# Designing a minibinder against CsgC

The target is the curli assembly protein CsgC from Pseudomonas matsuisoli.

Target sequence: MWLFGAPVMAAEAPRLSVQRLDDGAAEVQVCFARDRSERRYELLVTHRDLNGNRSQSRQRGTVAADGEGCPVQTRIGLKLGATLDVRLRWWQGAEEQPAIEQRLEGQQST

Starting binder sequence: MKYLELDLADEIELIIPAGTSTILELKITTASGKTVEENDLPLEPGTYRITAKEDKDNDDILNFTIYKQ

Co-folded model of the target and the binder:
């Protein structure tokens, strides 16, 4: 397959990091490398605990052309038995890119 | 006095860089099936801390507070 015009498949994807912290929280971070295009993003975080409680948060924003940085930095409680699903939608200019997904569980299996 | 700490909402810290803004949407559904929704919240640059507490009259309901440092 040949690519003409906008070979954006090599565009630098943002880095999605979802890590458990020592205090029983999780940290969610989204970082964009410098790129000539404006990027937009939409981060959906879904938390479910062992009791059946659920929460969803959605954060939306932009990264300017030639900009870089980490527009998302969030800490969230993650107790035993809970799960955290993180889905990042992002755009380079007007083109939506493949979503990036990550899941973190509050309890490790044996 | 006891406070129930929730896995999600015990402490949420947001850092919004200068020159950007974020729209936050929050939806919480309790195990009993109650849903608490907050509409799109525009946040100016800054550091925010979001906490949630059980409602005093109904511990299936969460009230949240946004604090800007």
């Amino acid at each position: 397959m040949w690519l003409f015009g906008a070979p954006v498949m090599a565009a630098e994807a943002p880095r999605l990091s979802v890590q458990r912290l020592d205090d029983g929280a999780a940290e969610v971070q989204v970082c964009f490398a410098r790129d000539r295009s404006e990027r937009r993003y939409e981060l959906l975080v879904t938390h479910r605990d062992l009791n059946g409680n659920r929460s969803q948060s959605r954060q939306r924003g932009t990264v300017a052309a030639d900009g870089e940085g980490c527009p998302v930095q969030t800490r969230i409680g993650l107790k035993l038995g809970a799960t955290l699903d993180v889905r990042l939608r992002w755009w380079q200019g007007a083109e939506e890119q493949p979503a990036i997904e990550q899941r973190l569980e509050g309890q490790q299996s044996t | 006095m006891k406070y129930l700490e929730l896995d999600l909402a015990d402490e949420i810290e947001l850092i919004i860089p200068a020159g950007t803004s974020t729209i936050l949407e929050l939806k919480i559904t309790t195990a009993s099936g109650k849903t608490v929704e907050e509409n799109d919240l525009p946040l100016e640059p800054g550091t925010y801390r979001i906490t949630a507490k059980e409602d005093k009259d109904n511990d299936d309901i969460l009230n949240f507070t946004i604090y800007k440092q």

Every structure and binding effect described here is predicted by computation rather than measured.

## 1. L8V and I28N

Problem: The binder's loop residue Leu8 rests against target His47 and Ser55, and its Ile28, in strand 2, also meets Ser55. Are L8V and I28N likely to make the binder stickier?

Solution: No, likely less sticky. The candidate has no reliable bound pose. Both substitutions remove hydrophobic bulk near Ser55, which may matter.

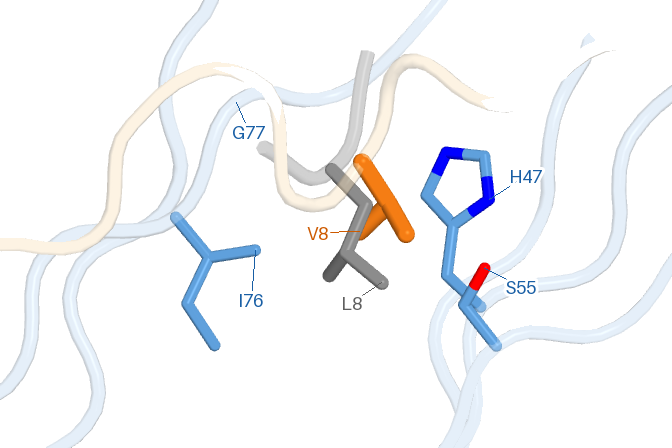
L8V near target His47, Ser55 and Ile76, with the old side chain gray, the new one orange and target residues blue. Each close-up shows one of several predicted models, with close polar atoms joined by dashes; the text follows the consensus of the predictions, so the two can differ.

## 2. L8Y and T30E

Problem: Binder Leu8 contacts target His47 and Ser55, while Thr30, in strand 2, grazes target Gly52 and Asn53. Which way do L8Y and T30E shift affinity?

Solution: Downward; affinity likely drops. The binder's placement is uncertain, so contacts cannot show whether the larger ring or the added charge is responsible.

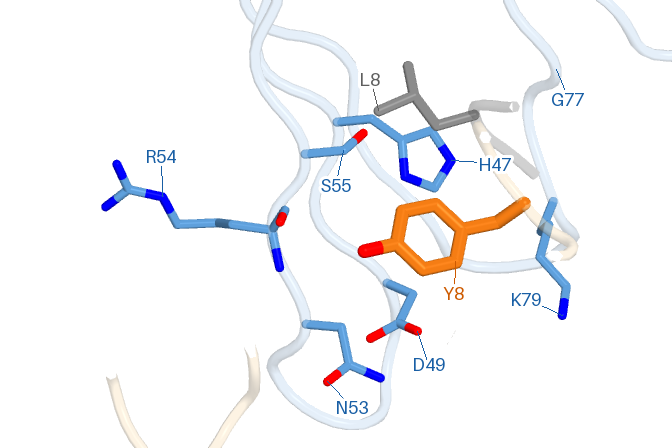
L8Y near target His47, Asp49, Ser55 and Lys79.

## 3. D7N and L26N

Problem: The binder's loop residue Asp7 lies against target Lys79, and its Leu26, in strand 2, against target Ser57. Do D7N and L26N give tighter, looser or the same binding?

Solution: Looser, by prediction, with no dependable pose. Losing either a negative charge beside lysine or a hydrophobic strand residue could be costly.

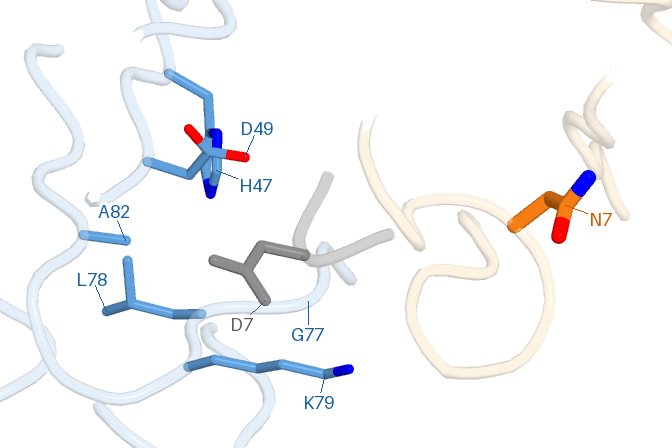
D7N, overlaid on the earlier design's pose, near target His47, Asp49 and Lys79.

## 4. I12V and L24V

Problem: Ile12, in binder strand 1, brushes target Thr74, Arg75 and Ile76. Leu24, in strand 2, brushes target Ser57, Arg58 and Gln59. Would I12V with L24V make a stronger or weaker candidate?

Solution: Weaker, the prediction suggests, and no clear pose emerges. Such light contacts do not explain the loss, though shorter side chains might disturb the binder's own packing.

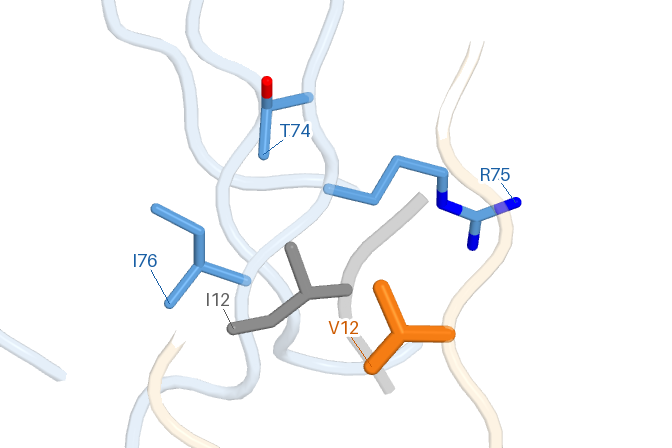
I12V beside target Thr74, Arg75 and Ile76.

## 5. D7P and L8I

Problem: In the binder's loop, Asp7 touches target Lys79, and Leu8 touches target His47 and Ser55. Does a candidate with D7P and L8I gain or lose affinity?

Solution: It loses predicted affinity and cannot be placed with confidence. Proline and beta-branched isoleucine both restrict the backbone, perhaps distorting the loop.

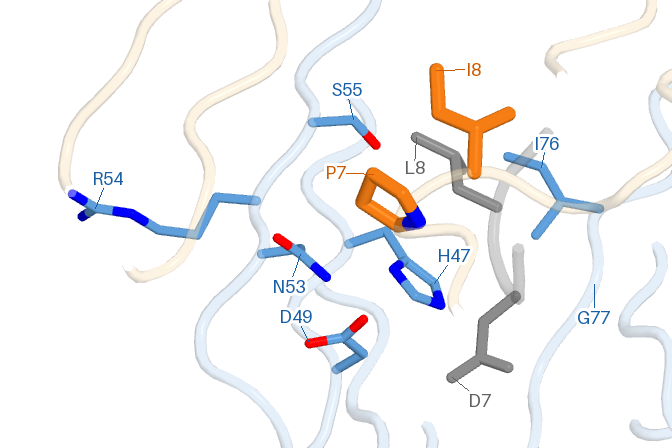
D7P and L8I, overlaid on the earlier design's pose, near target His47, Ser55 and Gly77.

## 6. P17N and E25V

Problem: The binder's loop residue Pro17 sits against target Pro71. Its Glu25, in strand 2, pairs backbones with target Arg58 and forms a salt bridge to it. Are P17N and E25V likely to make the binder stickier?

Solution: No, likely less sticky, so the starting sequence remains the best design so far. The pose is unresolved, but valine cannot form a salt bridge, and the proline contact may also be missed.

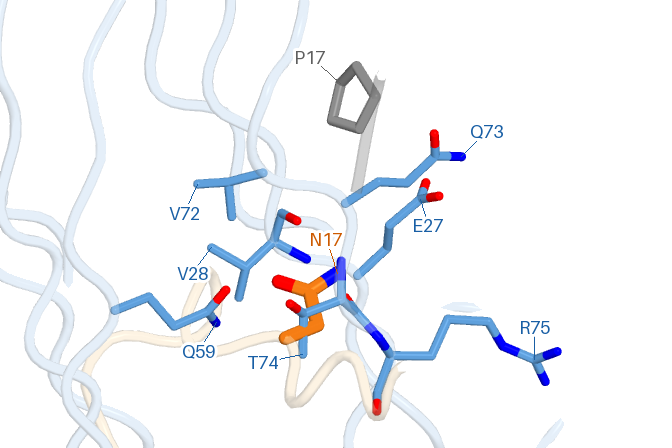
P17N, overlaid on the earlier design's pose, near target Val72, Gln73 and Thr74.

## 7. E25D and T30L

Problem: Binder Glu25 holds target Arg58 through backbone and charge, while binder Thr30 skims target Gly52 and Asn53. Predict the direction in which E25D and T30L shift affinity.

Solution: Upward; affinity likely rises a great deal, and both substitutions carry forward. Asp25 keeps the bonds to Arg58, nestles against it and adds a salt bridge to target Arg60. Leu30 still makes only glancing contact. The shorter acid plausibly fits these arginines better, although its effect is not isolated.

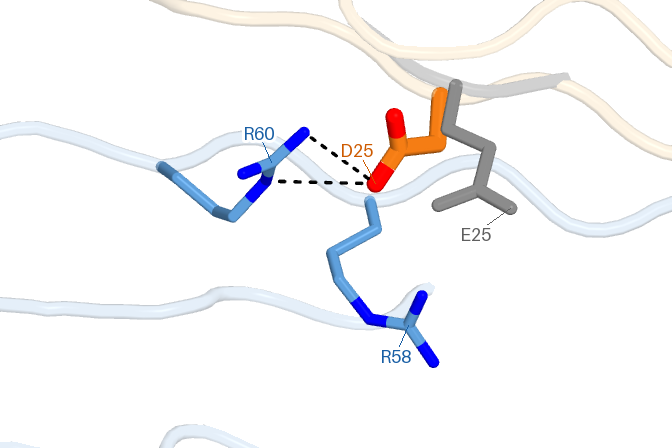
E25D beside target Arg58 and Arg60.

## 8. S21T and L26N

Problem: The binder's loop residue Ser21 lightly touches target Tyr41, Arg60 and Gly61, and its Leu26 leans on target Ser57. What is the verdict on S21T with L26N: tighter, looser or the same?

Solution: Much looser in prediction than the best design so far, with no trustworthy pose. Both candidates containing L26N fall behind, hinting that leucine is useful here, though neither changes it alone.

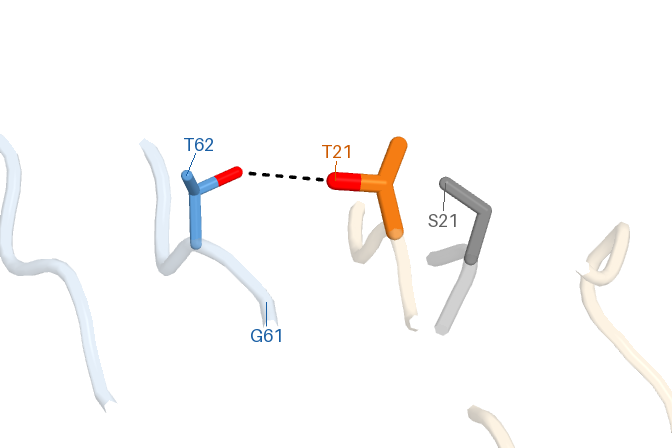
S21T beside target Gly61 and Thr62.

## 9. E13L and D25E

Problem: Glu13, in binder strand 1, has backbone pairing and a salt bridge with target Arg75. Binder Asp25 bridges target Arg58 and Arg60. Do E13L and D25E gain or lose affinity against the best design so far?

Solution: They lose a great deal of predicted affinity. Leu13 only grazes target Gln73, Thr74 and Arg75, while Glu25 keeps its bonds to Arg58 but drops the Arg60 bridge. Poorer pairing with arginines along both strands is the likely cause.

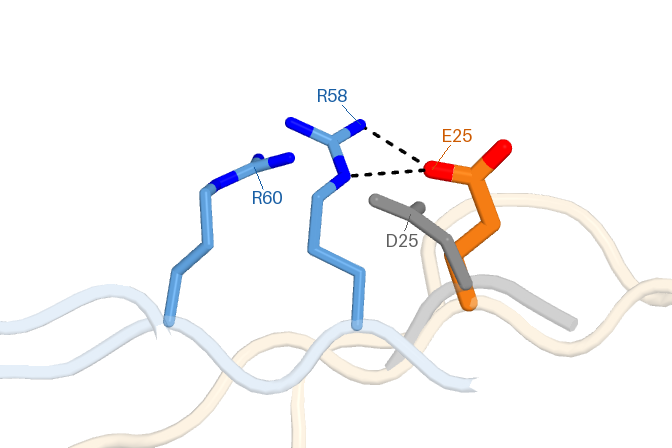
D25E beside target Arg58 and Arg60.

## 10. L24W and L30K

Problem: Binder Leu24 skims target Ser57, Arg58 and Gln59, and binder Leu30 skims target Gly52 and Asn53. Would L24W with L30K be a stronger or weaker candidate?

Solution: Weaker, as modelled. Trp24 now presses on Gln59 and Lys30 on Asn53, so the contacts do not explain the decline. Tryptophan's bulk, or a positive charge near an arginine-rich strand, may be unwelcome.

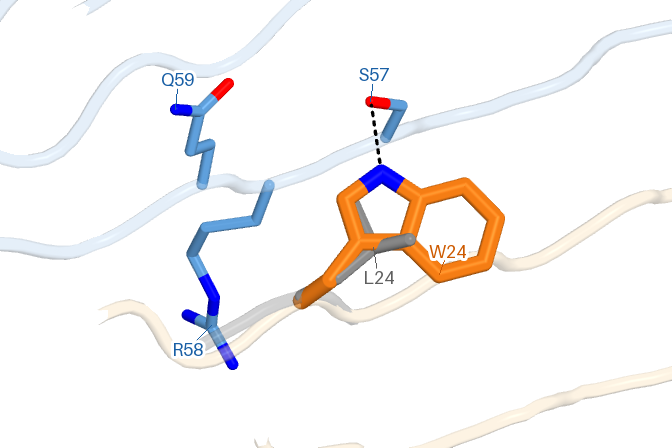
L24W beside target Ser57, Arg58 and Gln59.

## 11. D7L and D25P

Problem: Binder Asp7 meets target Lys79. Binder Asp25 bonds to the backbone of target Arg58 and pairs its charge with Arg58 and Arg60. Are D7L and D25P likely to make the binder stickier?

Solution: No, likely far less sticky, and no convincing pose appears. Proline lacks both the charge and the backbone NH of aspartate, so it probably disrupts strand pairing. D7L may contribute too.

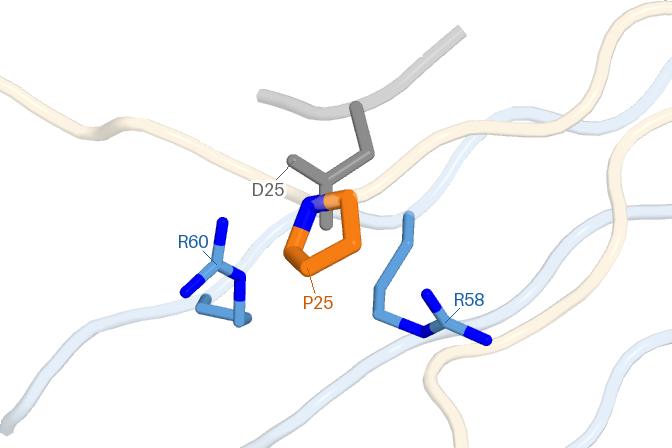
D25P, overlaid on the earlier design's pose, beside target Arg58 and Arg60.

## 12. I16P and K27Q

Problem: Ile16, in binder strand 1, just reaches target Gln59, while Lys27, in strand 2, pairs backbones with target Gln56. Which way do I16P and K27Q move affinity?

Solution: Downward; affinity likely drops. Gln27 preserves the backbone pairing, Pro16 brushes target Pro71, and binder Thr22 loses its packing against Gln59. Proline may distort strand 1, though a cost from replacing lysine cannot be excluded.

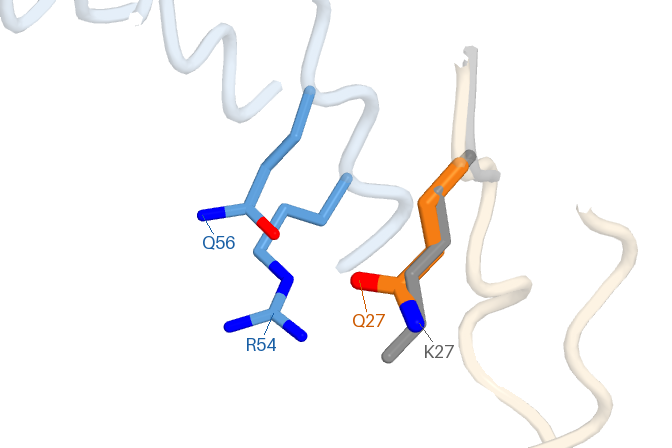
K27Q beside target Arg54 and Gln56.

## 13. T20F and D40N

Problem: In the binder's loops, Thr20 has no lasting target contact, and Asp40 forms a salt bridge with target Arg60. Is binding tighter, looser or the same with T20F and D40N?

Solution: Tighter, by prediction, making this the best design so far. Phe20 settles against target Val63, Gly69 and Pro71, and Asn40 hydrogen-bonds to Arg60. Binder Thr22 trades packing against target Gln59 for a hydrogen bond to the Arg60 backbone. Covering a largely nonpolar patch with a ring plausibly helps, but the substitutions are not tested separately.

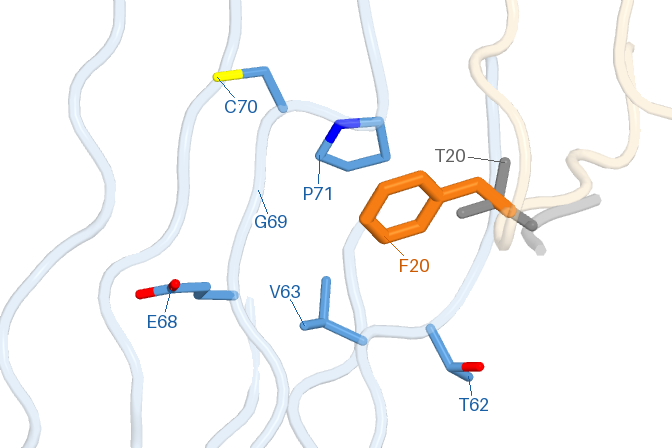
T20F near target Val63, Gly69 and Pro71.

## 14. I23G and D25N

Problem: In binder strand 2, Ile23 pairs backbones with target Arg60 and lies against it, while Asp25 bridges target Arg58 and Arg60. Would I23G with D25N bind more strongly or more weakly?

Solution: Far more weakly, the prediction suggests. Backbone pairing survives and Asn25 hydrogen-bonds to Arg60, but the packing at position 23 and the salt bridges at 25 vanish. Binder Thr22 switches back to target Gln59, and binder Glu5 gains a salt bridge to target Lys79. Backbone pairing apparently cannot replace the side chains' grip on the arginines.

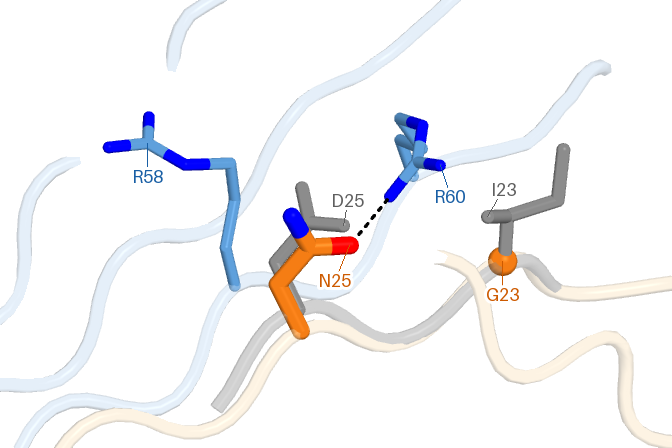
D25N and I23G beside target Arg58 and Arg60.

## 15. D10F and L14A

Problem: In binder strand 1, Asp10 contacts target Gly77 and forms a salt bridge with target Lys79, while Leu14 rests on target Gln59 and Thr74. Does the candidate with D10F and L14A gain or lose affinity?

Solution: It gains predicted affinity, and both substitutions are kept. Phe10 lies against target Ser55, Ala14 only skims target Gln73 and Thr74, and binder Ile12 now packs against Thr74. The ring's new contact, or room freed by alanine, may seat the strand well enough to outweigh the lost salt bridge.

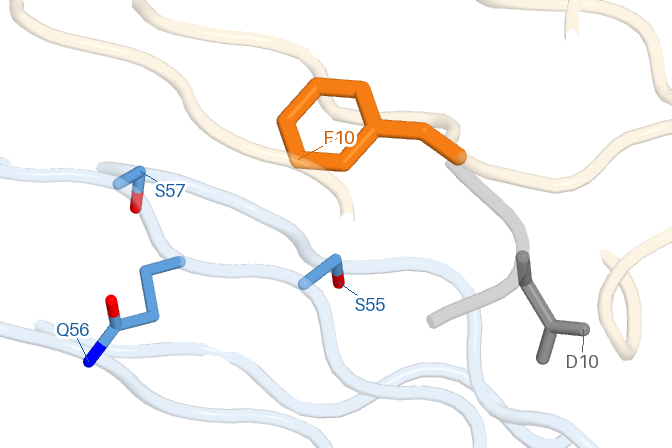
D10F, with the old binder overlaid on the new pose, near target Ser55, Gln56 and Ser57.

## 16. F10Y and I23M

Problem: Binder Phe10 touches target Ser55, and binder Ile23 engages target Arg60 through packing and backbone pairing. Are F10Y and I23M likely to make the binder stickier?

Solution: No, likely less sticky. Tyr10 and Met23 keep the same contacts, leaving the decline unexplained. The added hydroxyl, or methionine's greater flexibility, might carry a cost.

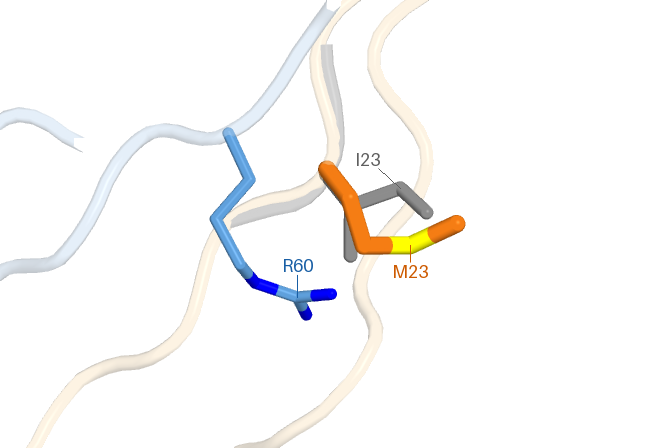
I23M beside target Arg60.

## What CsgC wants from a binder

The best design overall is candidate 15, which carries D10F, L14A, T20F, E25D, T30L and D40N. It is predicted to bind far better than the start, with a confidently modelled interface.

Final sequence: MKYLELDLAFEIEAIIPAGFSTILDLKITLASGKTVEENNLPLEPGTYRITAKEDKDNDDILNFTIYKQ

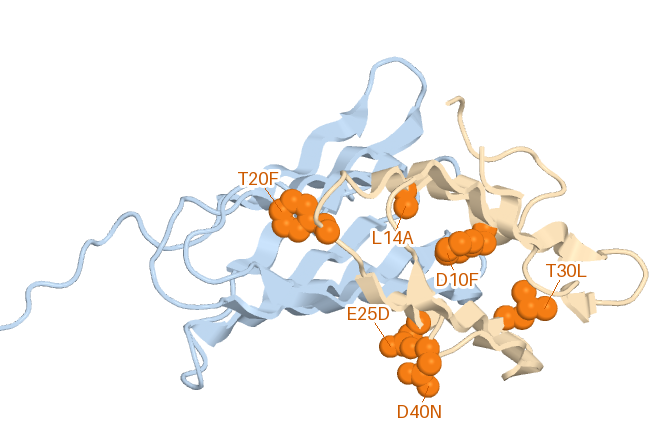
The final complex, with the target pale blue, the binder pale orange and side chains that differ from the start as orange spheres.

The predictions favor a binder that pairs backbones with the target, strand 1 along target Gln73 to Gly77 and strand 2 along target Arg54 to Arg60. The target's arginines appear to suit aspartate at binder position 25, isoleucine at 23 and possibly glutamate at 13.

They also favor phenylalanine at binder position 20, over target Val63 and Pro71, and at 10, against target Ser55. These arrive with Asn40 and Ala14 respectively, so the credit is shared. Each pair gives up a salt bridge, which suggests that not every charge pair is essential.

The predictions lean toward keeping binder Leu8 and Leu26, and away from prolines in the pairing strands or an uncharged position 25. Since every candidate changes two residues, these preferences for single positions remain inferences.